# Changing a minibinder against a bacterial DUF1330 protein

The target is a bacterial protein containing a DUF1330 domain. The site lies on its helices, where small nonpolar side chains sit among charged and polar ones.

Target sequence: MASGYWVMTFRSVSDQTGVDRYAAVAGPVIRAHGGRVLAAGLPSFSYEAGTMQRVAIVEFSNLEAADAAYRSPEYQAAVQYLVGAAERDVRIVEGT

Starting design, a helical minibinder of 82 residues: FSEEEILEHIEDPIELIEDEIEDLVKKGEEDSEEAKNLRALLRFFEKNEDSLIEYYKDAPDLETYMKAIKEAKEEREAAAAQ

Here is the predicted structure of the unmutated complex.
Amino acid sequence: MASGYWVMTFRSVSDQTGVDRYAAVAGPVIRAHGGRVLAAGLPSFSYEAGTMQRVAIVEFSNLEAADAAYRSPEYQAAVQYLVGAAERDVRIVEGT
Amino acid sequence: FSEEEILEHIEDPIELIEDEIEDLVKKGEEDSEEAKNLRALLRFFEKNEDSLIEYYKDAPDLETYMKAIKEAKEEREAAAAQ
Repeated sequence: MASGYWVMTFRSVSDQTGVDRYAAVAGPVIRAHGGRVLAAGLPSFSYEAGTMQRVAIVEFSNLEAADAAYRSPEYQAAVQYLVGAAERDVRIVEGT
Repeated sequence: FSEEEILEHIEDPIELIEDEIEDLVKKGEEDSEEAKNLRALLRFFEKNEDSLIEYYKDAPDLETYMKAIKEAKEEREAAAAQ
């Protein structure tokens, strides 16, 4: 069964406090759902529509696990801290 | 952070989440999606202490994140004092 991946990019941040609160609680939730952070941080390079805002790539055992983690109520509680604080582009894709 | 320091820091998110739920209850929003999600997050923190210790032992930005939680608690306490 192929892995599932979160591809998360920030498009803008208007309130860093909200992002810091999200990060404080989201990481353990992601880990508890079997997520493994493959990459995270500021881009070294950005092209076309990309921004220089933070990016993260997280691997899960399969696509269904990745989707379930995102939709879980505990993860959605973490996402609430981003409301009004940041805009993200979050895509979930199956690996090859 | 030492394991003892991590254990103390885990209590801060729990207290903040509890306070945030109480704020929603005071607003009459105890049945909101936001309150339901916060209760699930609270339950996660209360029931997964070992997993939290393992995560936070290696977190590269732990100090920054825990500071943000403490500041949120202080802001809430200051607002409640008005």

All structures and binding outcomes here are computed predictions, not measurements. Each mutant is made from the working design, the best so far, and compared with it. Changes are carried forward only where stated. Residues belong to the binder unless marked as the target's.

## Phe45His

Q: Is predicted binding up, down or flat after Phe45His?

A: Down. On helix 2, Phe45 rests against target Val25. Histidine keeps that contact, hydrogen-bonds to the same residue's backbone and reaches target Pro28. The added contacts do not explain the decline, though burying a more polar ring may be costly.

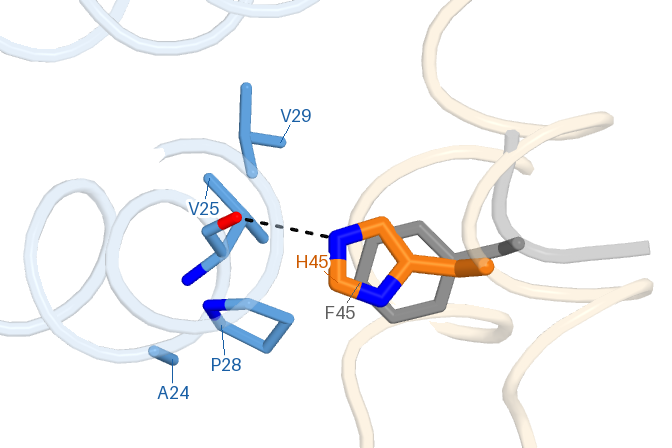
Phe45His, with the old side chain gray, the new one orange, and target Ala24, Val25, Pro28 and Val29 blue. In every panel, a dashed line is a polar contact in that particular model; a bond that most other predictions lack is treated as absent in the text.

## Glu34Leu/Leu41Phe

Q: What happens to affinity when Glu34Leu/Leu41Phe is introduced?

A: Predicted affinity falls sharply. On helix 2, Glu34 touches target Gln80, while Leu41 nestles among target Val25, Glu74 and Ala77. The mutant has no reliable bound position. Phenylalanine may crowd the space, but either change could be responsible.

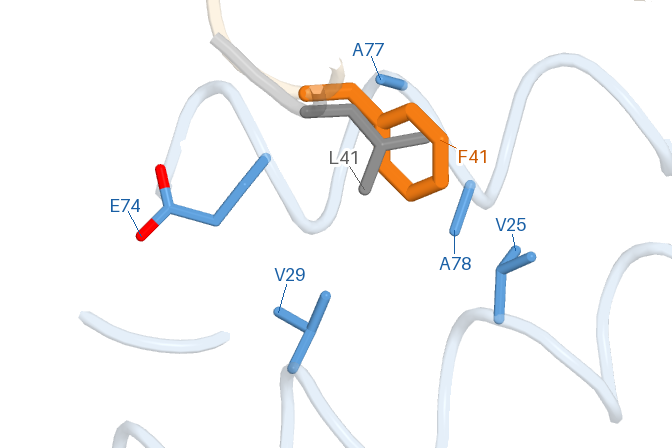
Leu41Phe among target Val25, Val29, Glu74, Ala77 and Ala78.

## Ala40Leu/Tyr65Leu

Q: Does Ala40Leu/Tyr65Leu favour binding or disfavour it?

A: It strongly disfavours predicted binding. Ala40 on helix 2 meets target Pro73, and Tyr65 on helix 3 covers target Ala23 and Ala24. No convincing complex emerges, perhaps from added bulk at one position or the lost ring at the other.

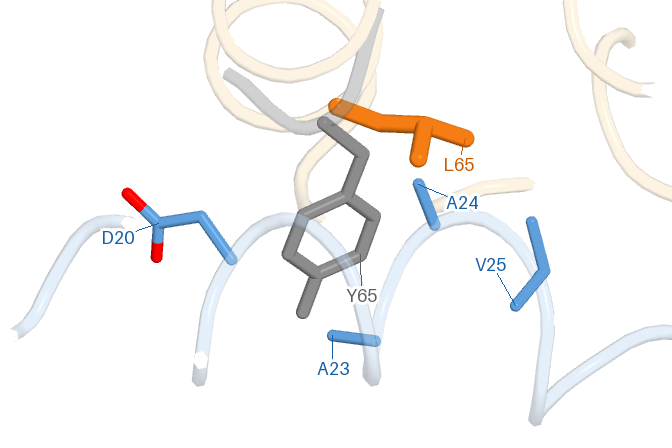
Tyr65Leu, overlaid on the earlier pose, near target Ala23 and Ala24.

## Asn37Val/Leu38Asn

Q: After Asn37Val/Leu38Asn, is modelled binding up, down or flat?

A: Far down. Asn37 on helix 2 lies against target Pro73, Gln76 and Ala77 and hydrogen-bonds to target Gln80. Leu38 only grazes the target. The mutant's placement is uncertain: valine lacks a hydrogen-bonding side chain, and losing leucine might loosen the binder's own core.

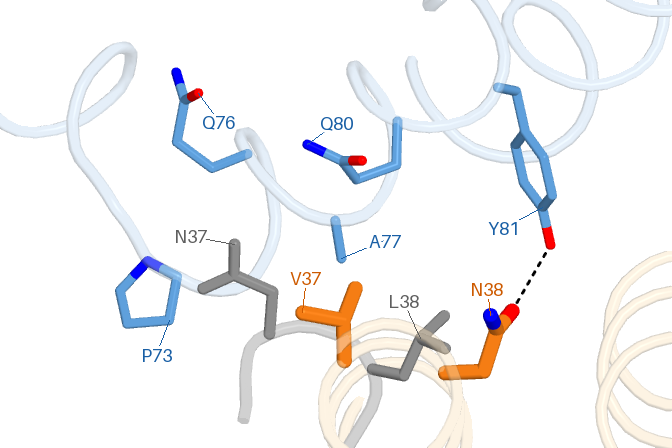
Asn37Val/Leu38Asn facing target Pro73, Gln76, Ala77, Gln80 and Tyr81.

## Glu34Asp

Q: How does affinity respond to Glu34Asp?

A: Predicted affinity holds steady. The shorter acid hardly reaches target Gln80, and Asn37 loses its hydrogen bond to that residue. Neither interaction therefore seems essential.

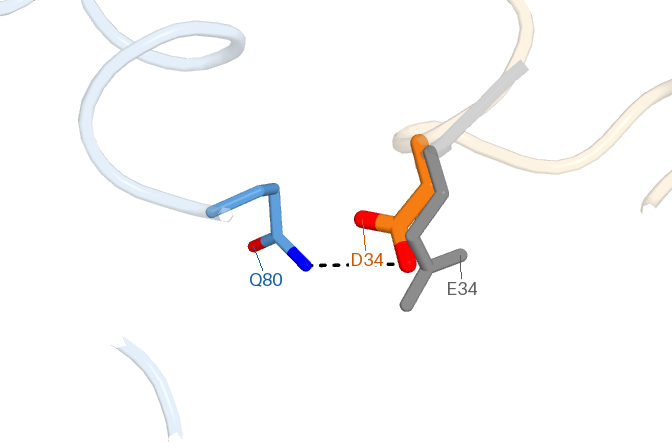
Glu34Asp beside target Gln80.

## Tyr56Gly/Ala72Gln

Q: Is binding favoured or disfavoured by Tyr56Gly/Ala72Gln?

A: Heavily disfavoured, in the prediction. Tyr56 on helix 2 leans on target Pro28 and hydrogen-bonds to the backbone of target Ala24. Ala72 on helix 3 touches target Arg21. No dependable arrangement is found afterwards. Glycine removes the ring and may weaken the helix, though glutamine could contribute too.

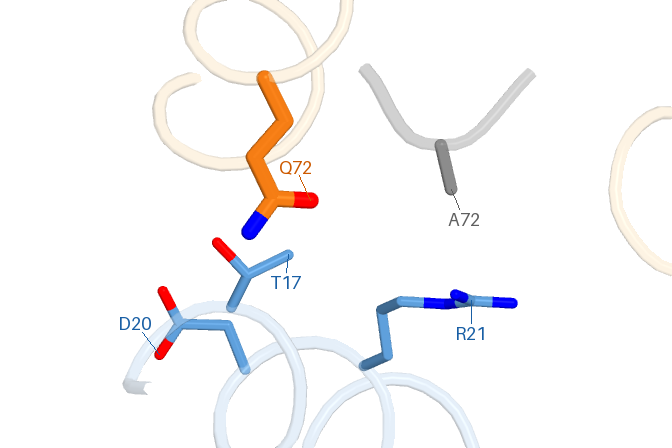
Ala72Gln, overlaid on the earlier pose, near target Thr17, Asp20 and Arg21.

## Asn37Leu/Leu38Asp

Q: Does Asn37Leu/Leu38Asp send computed binding up or down, or leave it flat?

A: Steeply down. The amide facing target Gln80 is gone, a neighbouring hydrophobic position becomes charged, and the binder cannot be placed with confidence. Either change could disturb this stretch of helix 2.

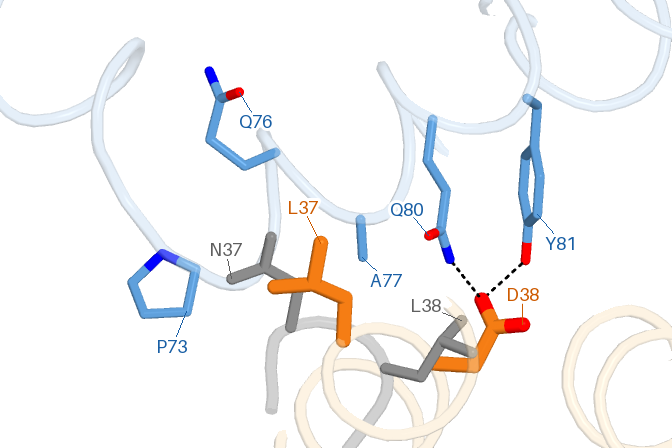
Asn37Leu/Leu38Asp opposite target Pro73, Gln76, Ala77, Gln80 and Tyr81.

## Tyr56Phe

Q: What does Tyr56Phe do to affinity?

A: Predicted affinity falls. The ring still meets target Pro28, but without the hydroxyl it cannot bond to the backbone of target Ala24. Nearby packing shifts, with Tyr55 leaving target Gly27 and Pro28. The hydroxyl may help hold this helix in position.

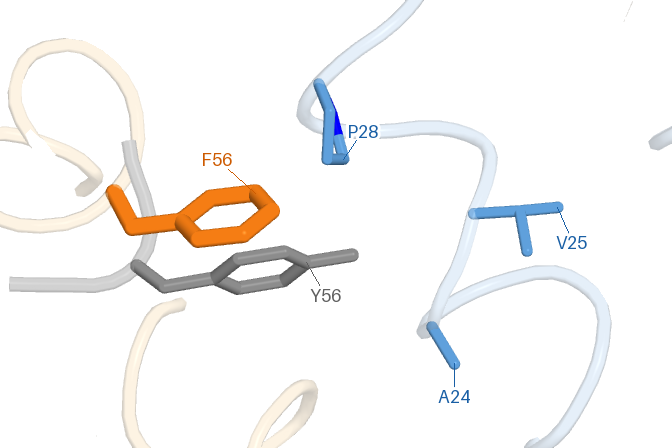
Tyr56Phe beside target Ala24, Val25 and Pro28.

## Ala72Glu

Q: Does Ala72Glu work for binding or against it?

A: Against it, as modelled. Alanine touches target Arg21, whereas glutamate finds no stable partner, and Tyr56 loses its hydrogen bond to target Ala24. Placing an acid near an arginine does not guarantee a salt bridge.

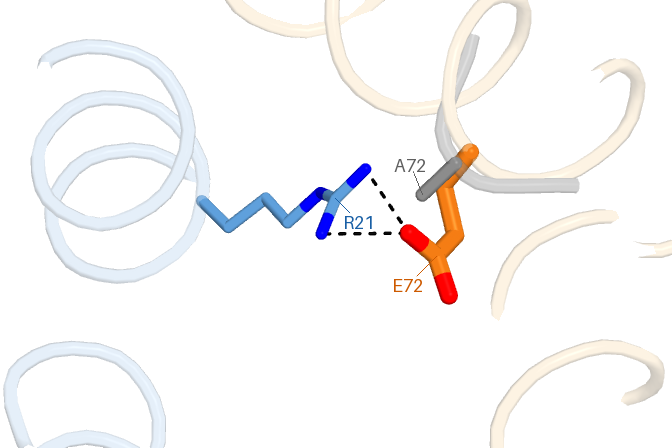
Ala72Glu near target Arg21.

## Tyr55Gln

Q: Up, down or flat: predicted binding after Tyr55Gln?

A: Far down. Tyr55 on helix 2 spans target Gly27, Pro28 and Arg31, and with glutamine no trustworthy complex appears. This lone change suggests that the patch needs a broad surface that a flexible polar side chain cannot supply.

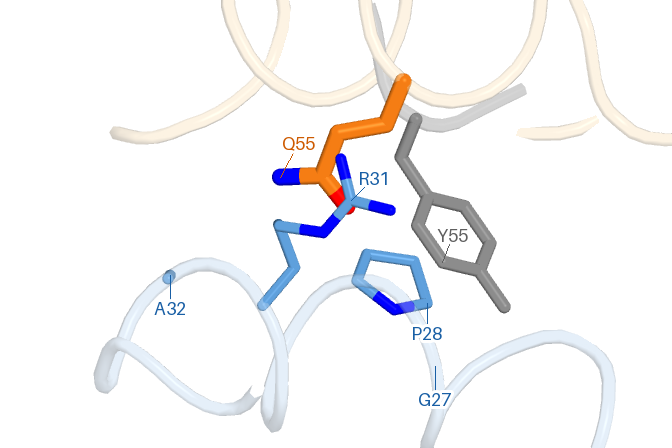
Tyr55Gln, overlaid on the earlier pose, by target Gly27, Pro28 and Arg31.

## Glu20Arg/Asn37Ile

Q: What happens to affinity with Glu20Arg/Asn37Ile?

A: Computed affinity falls a long way. Glu20 on helix 1 forms a salt bridge with target Arg21 and a hydrogen bond with target Tyr81. The mutant's binding mode is unresolved. The new arginine may repel target Arg21, but Asn37 is also lost, so the cause stays open.

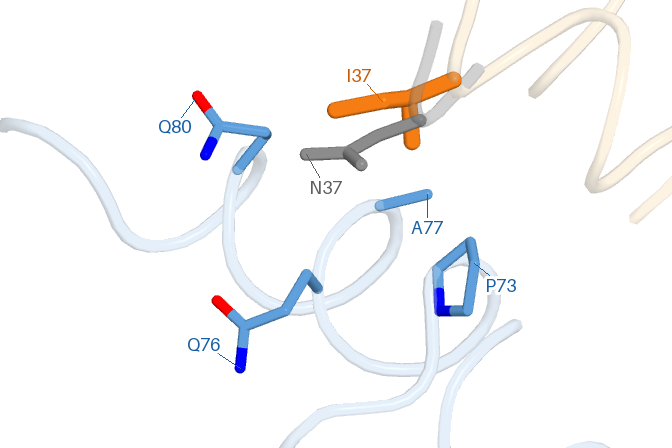
Asn37Ile among target Pro73, Gln76, Ala77 and Gln80.

## Tyr56Val

Q: Does Tyr56Val favour binding or disfavour it?

A: It disfavours predicted binding. Valine keeps neither the hydrogen bond to target Ala24 nor the contact with target Pro28, presumably being too short. Phe45 and Tyr65 now touch that proline without making up the loss.

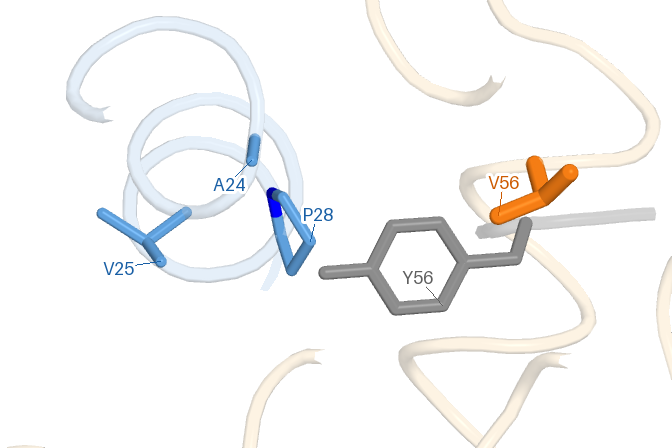
Tyr56Val near target Ala24, Val25 and Pro28.

## Ile17Met/Glu20Ala

Q: Is expected binding up, down or flat with Ile17Met/Glu20Ala?

A: Flat. Position 17 on helix 1 only brushes target Tyr81 with either side chain. Ala20 gives up the links to target Arg21 and Tyr81, but Glu75 now pairs with that arginine, which may compensate.

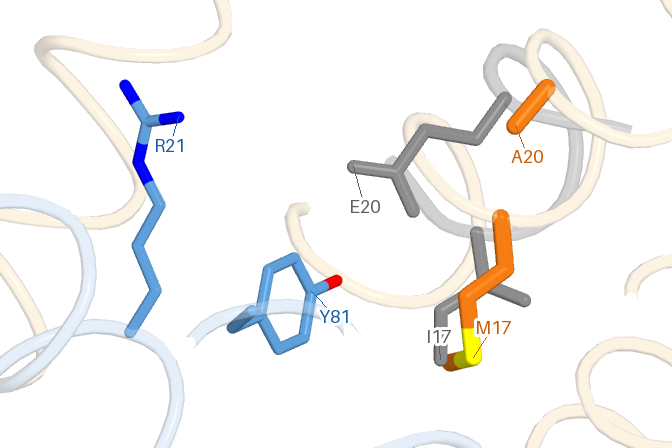
Ile17Met/Glu20Ala beside target Arg21 and Tyr81.

## Phe45Tyr/Glu49Leu

Q: How does affinity respond to Phe45Tyr/Glu49Leu?

A: Predicted affinity rises, and both changes enter the working design. On helix 2, Tyr45 only skims target Ala24 and Val25, and position 49 has no lasting target contact before or after. Elsewhere, Leu16 and Ile69 gain contact with target Arg21, and Thr64 with target Asp20. The benefit may be indirect, and neither change can be credited alone.

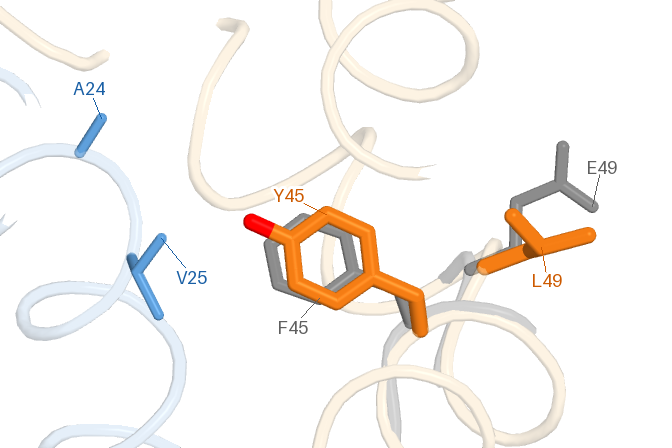
Phe45Tyr/Glu49Leu near target Ala24 and Val25.

## Tyr56Phe, revisited

Q: With Tyr45 and Leu49 in place, does Tyr56Phe favour binding or disfavour it?

A: It again disfavours predicted binding. Contact with target Pro28 survives, but the bond to target Ala24 disappears, as do helix 3 links from Thr64 to target Asp20 and Glu71 to target Thr17. The repeated result strengthens the case for the hydroxyl.

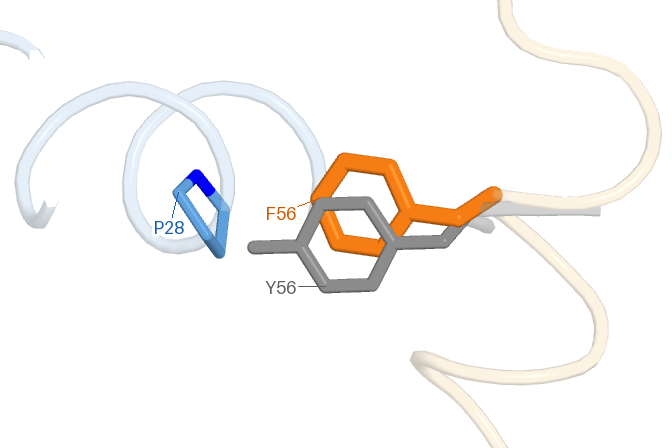
Tyr56Phe at target Pro28, with the earlier binder overlaid on the new pose.

## His9Asn/Asn37Thr

Q: Up, down or flat: modelled binding after His9Asn/Asn37Thr?

A: Sharply down. His9 on helix 1 has no regular target partner, whereas Asn37 sits against target Pro73, Gln76 and Ala77. The mutant has no clear docking position. Threonine, branched close to the backbone, is the likelier cause, though it is not tested alone.

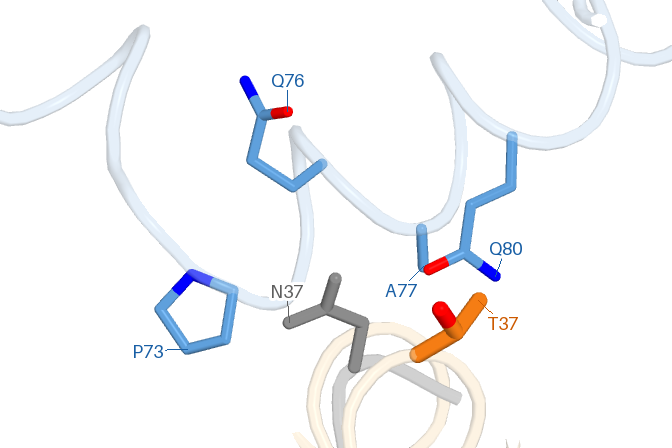
Asn37Thr, overlaid on the earlier pose, by target Pro73, Gln76, Ala77 and Gln80.

## Pro13Asp

Q: What happens to affinity when Pro13Asp is introduced?

A: Predicted affinity rises greatly, and the change joins the working design. Pro13 on helix 1 makes no sustained target contact, but aspartate forms a salt bridge with target Arg21, alongside Glu20. Ile69 leaves that arginine, and Leu41 leaves target Glu74. The new charge pair probably helps, and removing proline may also steady the helix.

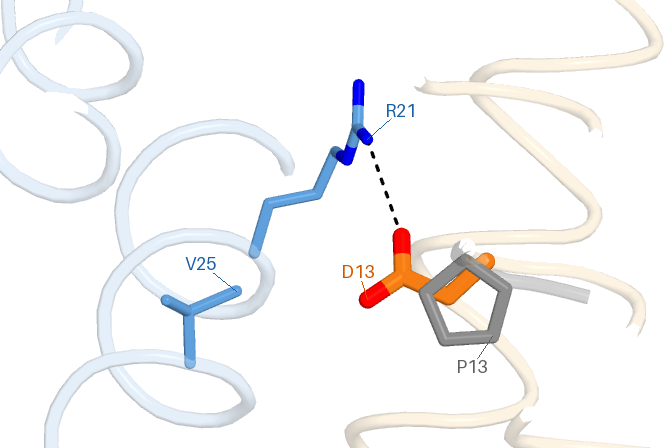
Pro13Asp beside target Arg21 and Val25.

## Ala59Tyr

Q: Is binding favoured or disfavoured by Ala59Tyr?

A: Disfavoured, by prediction. Ala59, in a loop, has no settled target contact. Tyrosine lies against target Ala24 and bonds to its backbone, but Tyr65 loses target Ala23 and Ala68 loses target Asp20. The added ring may nudge helix 3 aside.

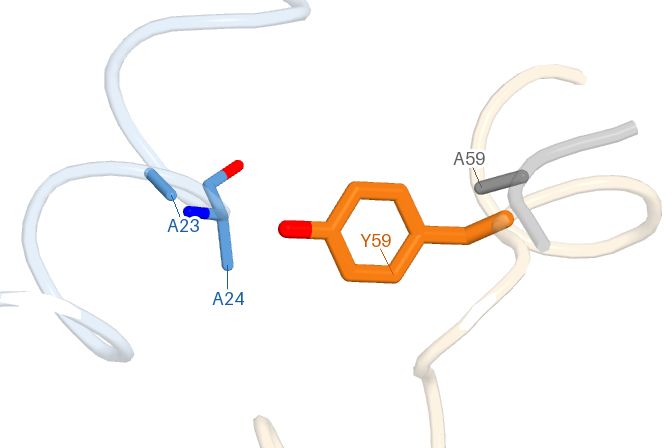
Ala59Tyr near target Ala23 and Ala24.

## His9Leu/Ala72His

Q: Is computed binding up, down or flat after His9Leu/Ala72His?

A: Flat. Position 9 still has no stable target partner, while His72 keeps alanine's contact with target Arg21 and adds target Thr17. There seems to be room for a larger residue, without evident benefit.

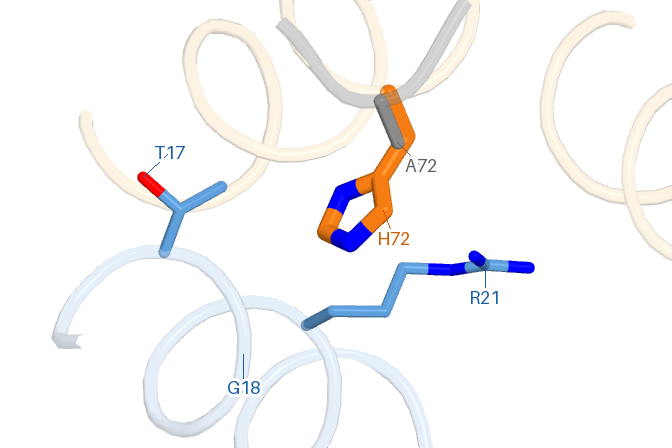
Ala72His beside target Thr17, Gly18 and Arg21.

## What the predictions favour

The best design carries Pro13Asp/Phe45Tyr/Glu49Leu and is predicted to bind far better than the starting design.

Final sequence: FSEEEILEHIEDDIELIEDEIEDLVKKGEEDSEEAKNLRALLRFYEKNLDSLIEYYKDAPDLETYMKAIKEAKEEREAAAAQ

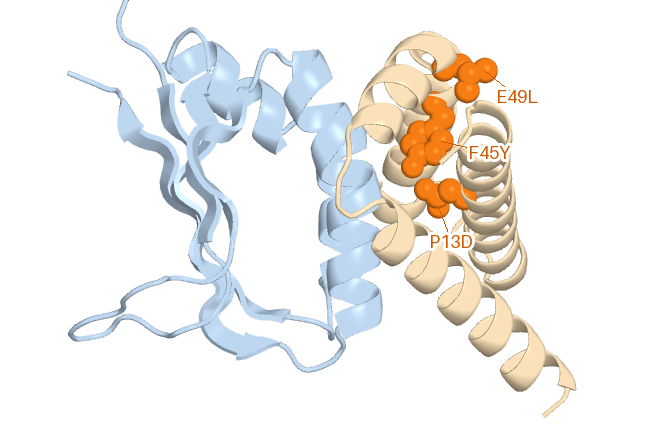
The final complex, with the target pale blue, the binder pale orange and side chains that differ from the start as orange spheres.

The predictions favour well-placed acids around target Arg21. Aspartate at binder position 13 gives the largest gain, while glutamate at 72 fails to pair and does worse. Glu20 also bridges to the arginine, though it seems dispensable when Glu75 steps in.

Around target Ala24 and Pro28, they favour aromatic side chains: tyrosine at 55 for its broad surface, and at 56 for its reach and hydroxyl. Tyr45 and Leu49 help as a pair, apparently indirectly. Leu41, Phe44, Leu52 and Tyr65 complete the nonpolar cover, though their individual importance is untested.

Near target Pro73 and Ala77, Asn37 is best kept, since every mutant replacing it fares far worse, although each carries a second change. The same caution applies to polar residues at 38 and extra bulk at 40 or 41. Finally, the predictions argue against adding contacts for their own sake: His45 and Tyr59 each gain a hydrogen bond, yet lower predicted binding.